The surface we are looking at belongs to a DUF2200 domain-containing protein from Bacilli. It is built from helices and their neighbouring loops, with hydrophobic side chains set among charged ones, and an 86-residue helical minibinder lies across it.

Here is the target: MSTHRIYDMTFKSIYNAYVNKVTRKDCSTEELDEILRWMGSYTEEDFQNVLNNEEMTMREFFENNDHLNPSRLEVTGTICGVKIAELEDPLMKDIRIMDKIVDELARGKAIEKIKR

And here is the starting binder: NPSARIRRLERLLEQLMEEEDPRRFEQLFMQIMALINRILDEGDEEEIREAKRVVRRARRRGRRNIYLDFALNLIAGPLGLDDDDQ

The predicted pose of the binder on its target:
């Protein structure tokens, strides 16, 4: 399985999976959007434009954003057996940071604690 | 005696784990997510239990590929199988 396969998936397909995960835990999509906007330093309007771009890949979502929130790098720990701090590939690190904050939301962590 | 939906879930997961084309990988991912949601919405306790078992097996097989692991963890999420904070 090559690494580009995951990076070439659309952000929208991953976002929809996150929506499914958090809503089954009684979190709202508004809460999901808030932590994702924090991670990417998006305004509400710009994030909606991202969501409306159904061709944007995971690589493009992270690499075309020159304003990713620097505080996201304070997200550490383990997600599904992967220690985020040990990842050297910046794209995979950012993907796992996103995965971690969504998991924290789904587990009931307060948004003010998720947003480092 | 797994249901037809569980057998389909197994086939789709096997295909996902071997798929090298990004567009087909994404299509399989979306089909798997839709099928899991349908099982959760419509299935009895036995069918949901079998879905969990099938996805757990796929995660174990895929855990050594950090990139496939990401997708499999998303698939496991609605089933509550992300034992991820140790």
């Amino acid at each position: 399985m090559s690494t580009h396969r995951i990076y070439d998936m659309t952000f929208k397909s991953i976002y929809n999976a996150y929506v499914n995960k958090v809503t089954r835990k009684d979190c709202s999509t508004e809460e999901l959007d808030e932590i994702l906007r924090w991670m990417g330093s998006y305004t509400e309007e710009d994030f909606q434009n991202v969501l409306n771009n159904e061709e944007m890949t995971m690589r493009e979502f992270f690499e075309n954003n020159d304003h990713l929130n620097p505080s996201r790098l304070e997200v550490t720990g383990t997600i599904c057996g992967v220690k985020i701090a040990e990842l050297e590939d910046p794209l995979m690190k950012d993907i796992r940071i996103m995965d971690k904050i969504v998991d924290e939301l789904a587990r009931g962590k307060a948004i003010e604690k998720i947003k480092r | 005696n797994p249901s037809a939906r569980i057998r389909r879930l197994e086939r789709l997961l096997e295909q996902l784990m071997e798929e090298e084309d990004p567009r087909r990988f994404e299509q399989l991912f979306m089909q798997i997510m839709a099928l899991i949601n349908r099982i959760l919405d419509e299935g009895d306790e036995e069918e949901i239990r079998e879905a969990k078992r099938v996805v757990r097996r796929a995660r174990r097989r895929g855990r050594r590929n950090i990139y496939l692991d990401f997708a499999l963890n998303l698939i496991a999420g609605p089933l509550g199988l992300d034992d991820d904070d140790q």

All the structures and binding effects that follow are computed, and none is measured. Each mutant is made from the best binder so far, which we call the working design, and is compared with it. Mutations are always in the binder.

## Mutant 1: I66R

Against the target, I66R is predicted to perform on par with the working design. On binder helix 4, isoleucine rests against target M92. Arginine touches target V82 instead and keeps the backbone hydrogen bond to target R96, despite their like charges. The trade seems even, and we keep isoleucine.

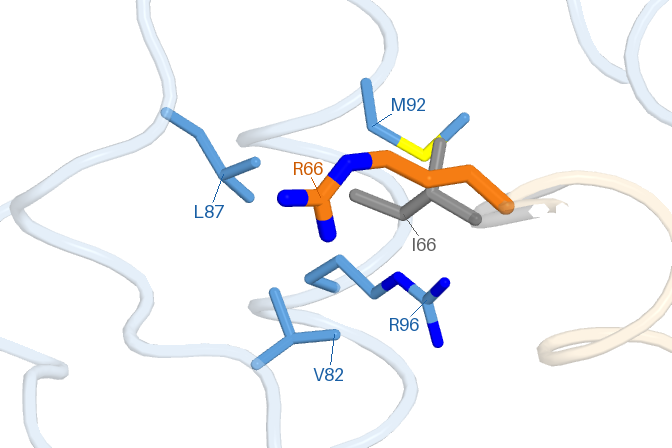
I66R, with the old side chain in gray, the new in orange, and target V82, L87, M92 and R96 in blue. Here and below, any dashes link polar atoms that lie close in one sampled model; the discussion ignores those that don't recur across predictions.

## Mutant 2: R23H, E26L, D41W

The modelled interface for R23H, E26L and D41W is far worse than the working design's, so we drop them. All sit on helix 2. Leucine cannot make the glutamate's hydrogen bonds to target T10 and S13, and tryptophan gives up a salt bridge to target R24. Position 23 has no lasting contact either way. Both polar losses could matter.

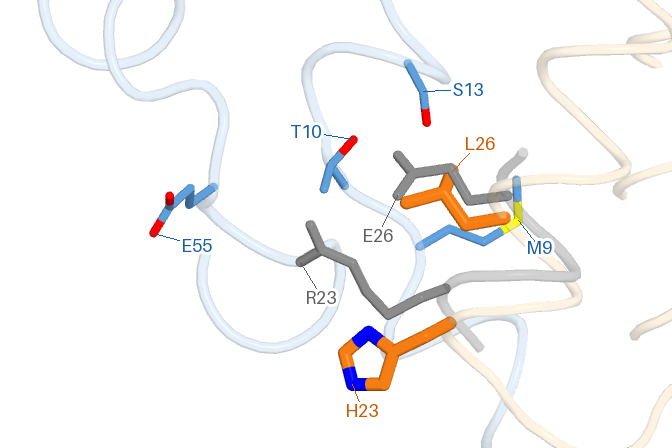
E26L and R23H, with target M9, T10, S13 and E55.

## Mutant 3: F29Y, R59K, N65I

Give the binder F29Y, R59K and N65I, and it is expected to bind far worse. On helix 2, phenylalanine lies against target M9 and A17, whereas tyrosine only grazes A17, perhaps because its hydroxyl suits this hydrophobic spot poorly. Position 59 loses a faint touch on target C80, and position 65 leaves target M1. We keep none of them.

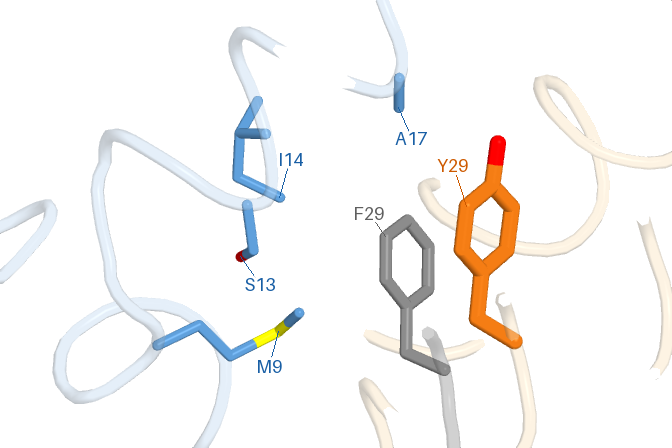
F29Y, with target M9, S13, I14 and A17.

## Mutant 4: Y67D

Y67D is predicted to outperform the working design. The tyrosine, early in helix 4, leans on target T3, I6, Y7 and M92. Aspartate forms a salt bridge with target R5 and hydrogen bonds to that residue's backbone and to target H4. A small, negative hydrogen-bond acceptor apparently suits this stretch better than a large ring. We carry Y67D forward.

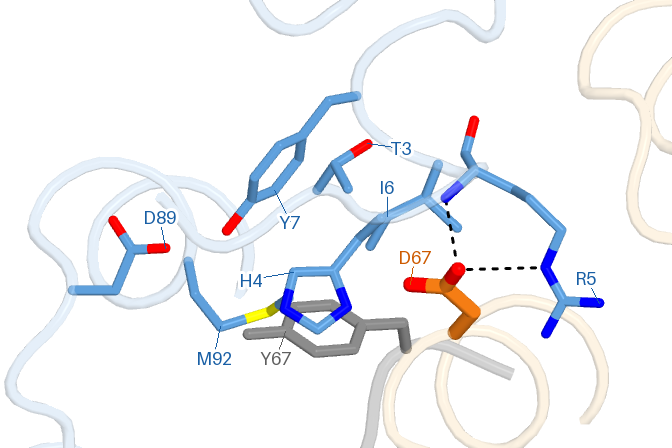
Y67D, with target T3, H4, R5, I6, Y7, D89 and M92.

## Mutant 5: L68R

For L68R, the computed interface is worse, so leucine stays. Where leucine merely brushes target R5, arginine brings a second positive charge close. Binder E20 gains a salt bridge to that target residue, but binder N65 and D67 lose hydrogen bonds to target R5 and H4. Repulsion plausibly unsettles the network.

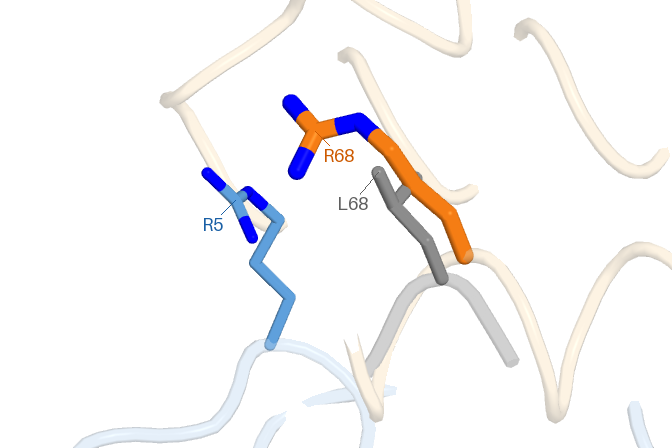
L68R, with target R5.

## Mutant 6: D69A

With D69A, the binder is expected to bind about as well as before. This helix 4 position loses its salt bridge to target R96, while the backbone of binder I66 regains a hydrogen bond to the same arginine. The bridge looks dispensable, but without a gain the working design stands.

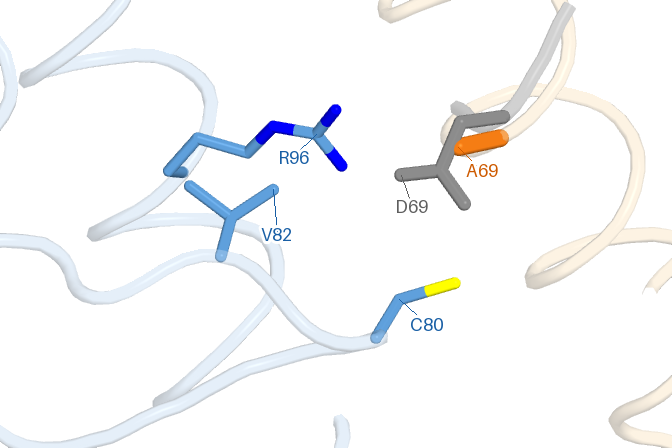
D69A, with target C80, V82 and R96.

## Mutant 7: D67I

In the prediction, D67I performs worse than the working design. Isoleucine still touches target H4 and I6, but the hydrogen bonds and the salt bridge to target R5 disappear. This suggests that polar chemistry matters more here than filling space, and we keep aspartate.

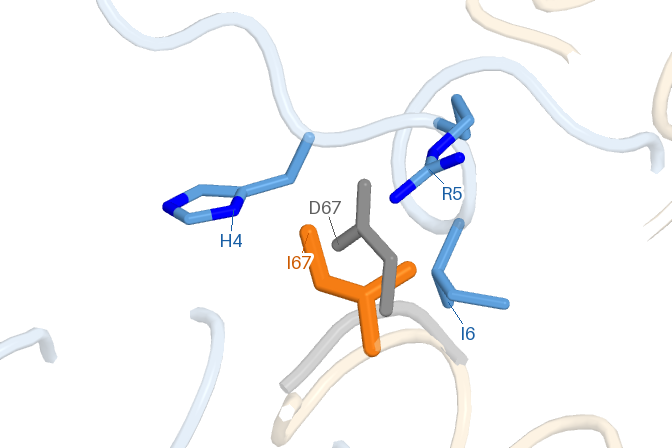
D67I, with target H4, R5 and I6.

## Mutant 8: F29L, M30F, N73V

The predicted interface for F29L, M30F and N73V is far worse, and we discard them. Leucine hardly reaches target M9 and loses A17, while positions 30 and 73 still meet target S13 and C80. Binder L74 also parts from target I14. Losing the ring at 29 is a plausible cause, though this mutant does not isolate it.

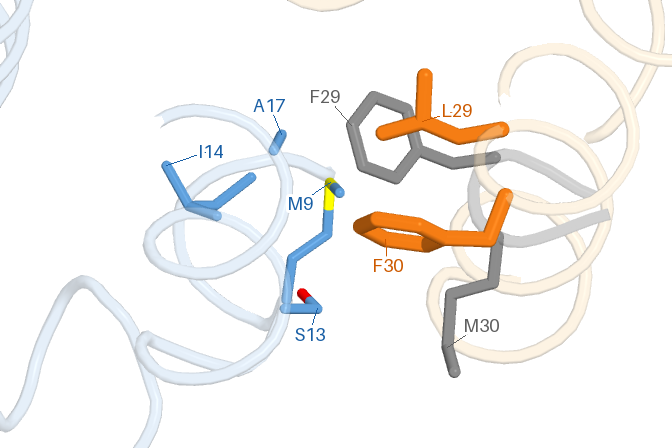
F29L and M30F, with target M9, S13, I14 and A17.

## Mutant 9: D83A

If the binder is given D83A, its predicted binding hardly changes. In the loop that forms the binder's tail, a salt bridge to target R107 gives way to a small nonpolar contact with target C80. The two may be of similar worth, and the working design stays as it is.

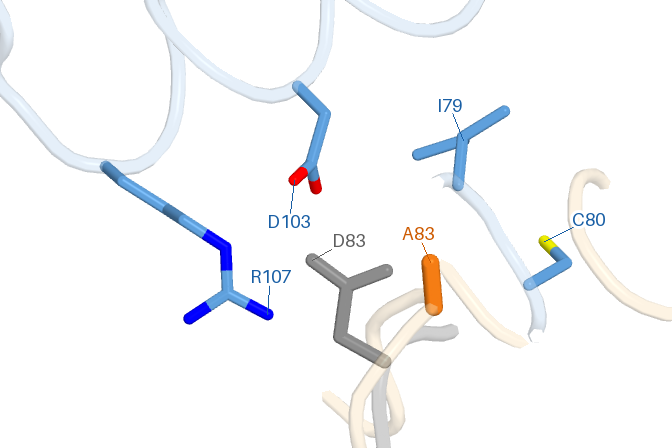
D83A, with target I79, C80, D103 and R107.

## Mutant 10: L40A, P78G

Together, L40A and P78G are predicted to perform better than the working design. Alanine on helix 2 largely withdraws from target R24, while glycine on helix 4 makes a backbone hydrogen bond to it that proline did not. The backbone of binder G80 also bonds to target K25. Smaller residues may let the main chain settle closer, though we cannot divide the credit. Both go forward.

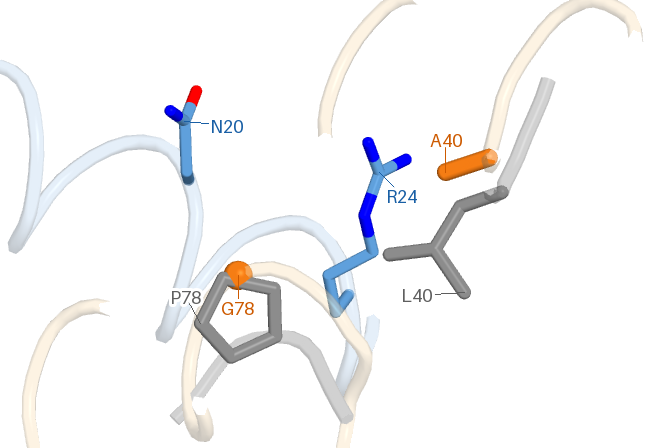
P78G and L40A, with target N20 and R24.

## Mutant 11: F25M, E26D, D67A

The computed interface for F25M, E26D and D67A is worse, so we leave them behind. Methionine still meets target R5 and M9, and aspartate at 26 preserves the hydrogen bonds to target T10 and S13. Alanine at 67, however, loses the salt bridge to target R5 and the bonds to the target backbone, making it the likeliest culprit.

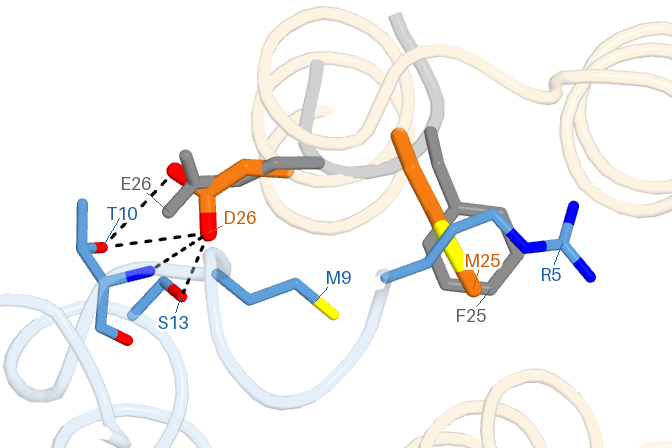
E26D and F25M, with target R5, M9, T10 and S13.

## Mutant 12: E26L, F70Q, D85H

Given E26L, F70Q and D85H, the binder is expected to bind worse. On helix 4, phenylalanine nestles among target I6, I14, I95 and D99. Glutamine hydrogen bonds to D99 but retains only I6 of those isoleucines. Leucine again forfeits the bonds to target T10 and S13, and position 85 leaves target C80. Any of these losses may contribute, and we take none forward.

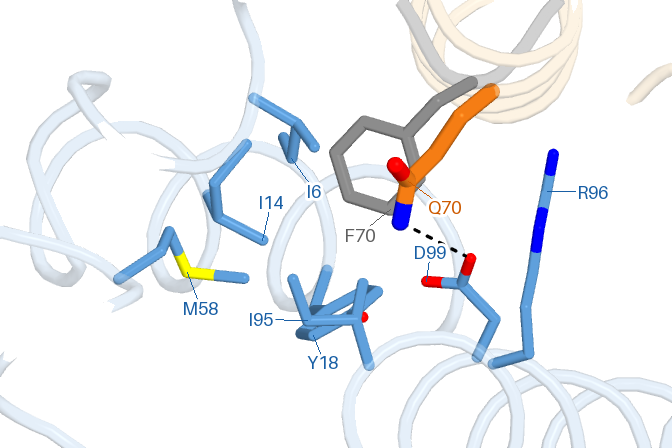
F70Q, with target I6, I14, Y18, M58, I95, R96 and D99.

## Mutant 13: M30K, D69N, D83A

The variant with M30K, D69N and D83A is predicted to perform better, and becomes the working design. Lysine keeps methionine's contact with target S13. Asparagine trades the salt bridge with target R96 for hydrogen bonds to R96 and the backbone of target C80.

Going in, binder D83 bridges to target K21 but also sits near the negative target D103. Alanine removes both interactions and bonds through its backbone to target R107, while binder D84 and D85 engage target G81 and R107. Relieved repulsion may help, but D83A alone was neutral in an earlier design, so no single mutation earns the credit.

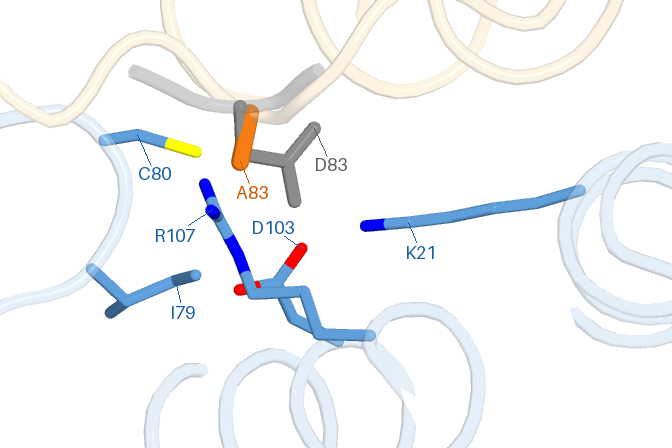
D83A, with target K21, I79, C80, D103 and R107.

## Mutant 14: F29P, D84T, D85E

For F29P, D84T and D85E, the modelled interface is worse, and we set them aside. Proline keeps target M9 but loses I14 and A17, and it generally disrupts helices. In the tail, positions 84 and 85 let go of target G81 and R107. Either region could explain the decline.

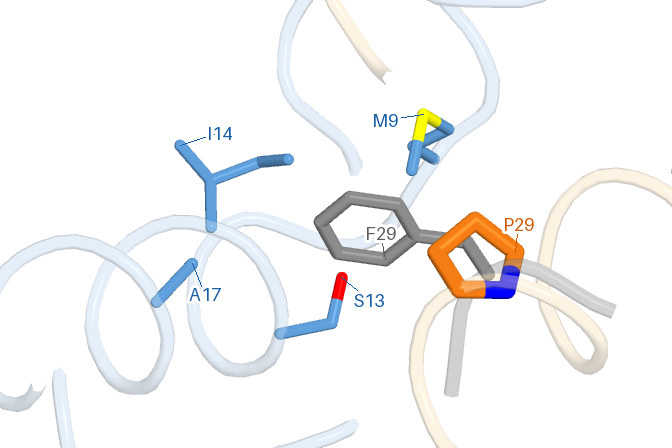
F29P, with target M9, S13, I14 and A17.

## Mutant 15: A83Y

Give the binder A83Y, and it is predicted to bind much the same. In place of alanine's backbone bond to target R107, tyrosine spreads across target K21, I79, C80, D99 and D103 and hydrogen bonds to D99. The contacts do not explain why this brings no gain. Alanine stays.

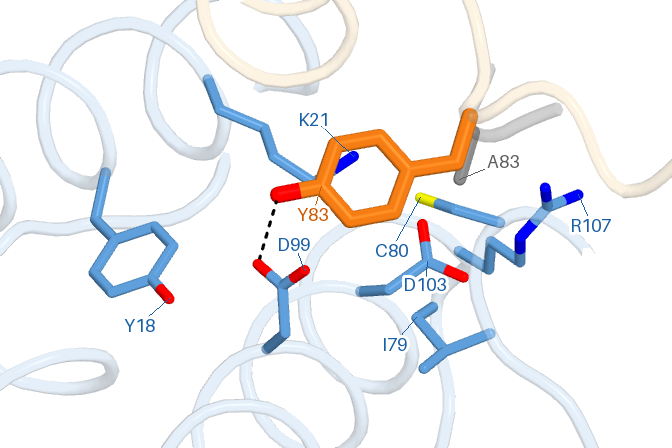
A83Y, with target Y18, K21, I79, C80, D99, D103 and R107.

## Mutant 16: A83S

A83S is computed to perform on par with the working design. Serine hydrogen bonds to target D103 as well as R107, and the salt bridge to target R107 passes from binder D85 to D84, which loses its backbone bond to target G81. The tail seems simply to exchange partners, and we keep alanine.

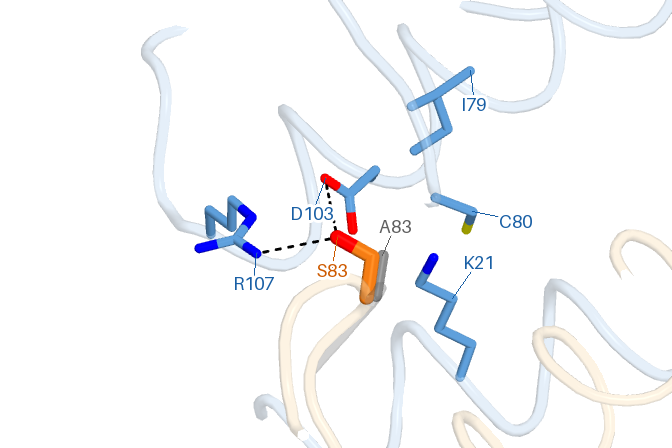
A83S, with target K21, I79, C80, D103 and R107.

## Mutant 17: D85T

The predicted interface for D85T is about equal to the working design's. Threonine gives up the salt bridge to target R107, but also removes a negative charge near target D103. These effects may cancel, and aspartate remains.

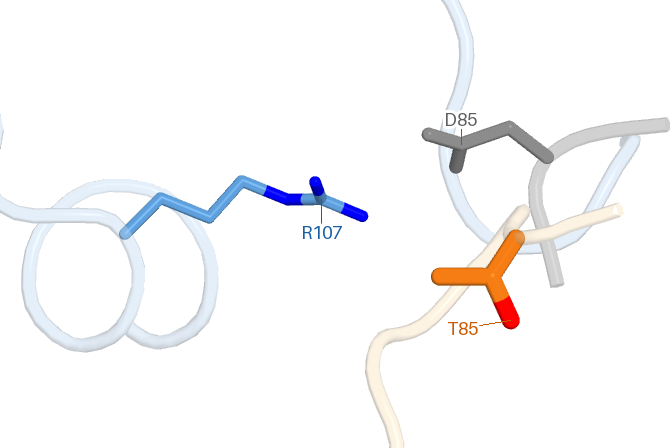
D85T, with target R107 and the old binder laid onto the new pose.

## Mutant 18: N37Y, G78E

With N37Y and G78E, the binder is expected to bind worse, so we keep neither. Glutamate replaces glycine's backbone bond with a salt bridge to target R24 and a hydrogen bond to target N20. Tyrosine loses asparagine's bonds to both, and binder F29 slips off target A17. Two larger side chains may crowd this corner.

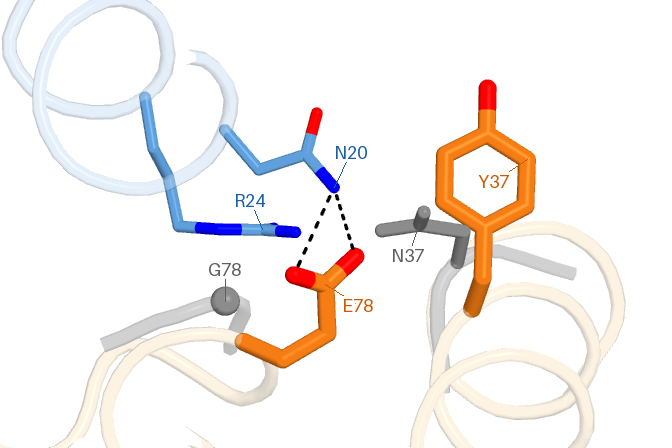
G78E and N37Y, with target N20 and R24.

## What this target wants

The best design overall is mutant 13, which carries M30K, L40A, Y67D, D69N, P78G and D83A. It is predicted to bind far better than the starting binder, and its interface is modelled with confidence.

Here is its sequence: NPSARIRRLERLLEQLMEEEDPRRFEQLFKQIMALINRIADEGDEEEIREAKRVVRRARRRGRRNIDLNFALNLIAGGLGLDADDQ

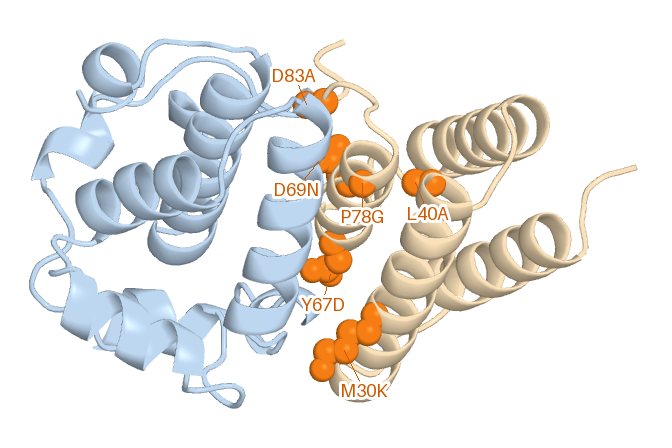
The whole final complex, with the target in pale blue, the binder in pale orange, and side chains that differ from the start as orange spheres.

The predictions favor a hydrophobic centre, with binder F29 on target M9, I14 and A17, binder F70 among target I6, I14 and I95, and binder L74 on target I14, A17 and Y18. Every mutant replacing either phenylalanine fares worse, though always with other mutations present.

Around that centre, they favor well-placed polar groups. The clearest case is aspartate at binder position 67, facing target R5 and the nearby backbone. An acidic side chain at binder position 26 reaches target T10 and S13, and asparagine at 37 meets target N20 and R24. Small residues at binder positions 40 and 78 are favored as a pair, and K30, N69 and A83 as a set.

The predictions argue against a nonpolar residue at binder position 67, a positive charge at 68, and added bulk at 37 and 78 together. Positions 66, 69, 83 and 85 tolerate the single changes tried, and extra contacts there do not by themselves improve predicted binding.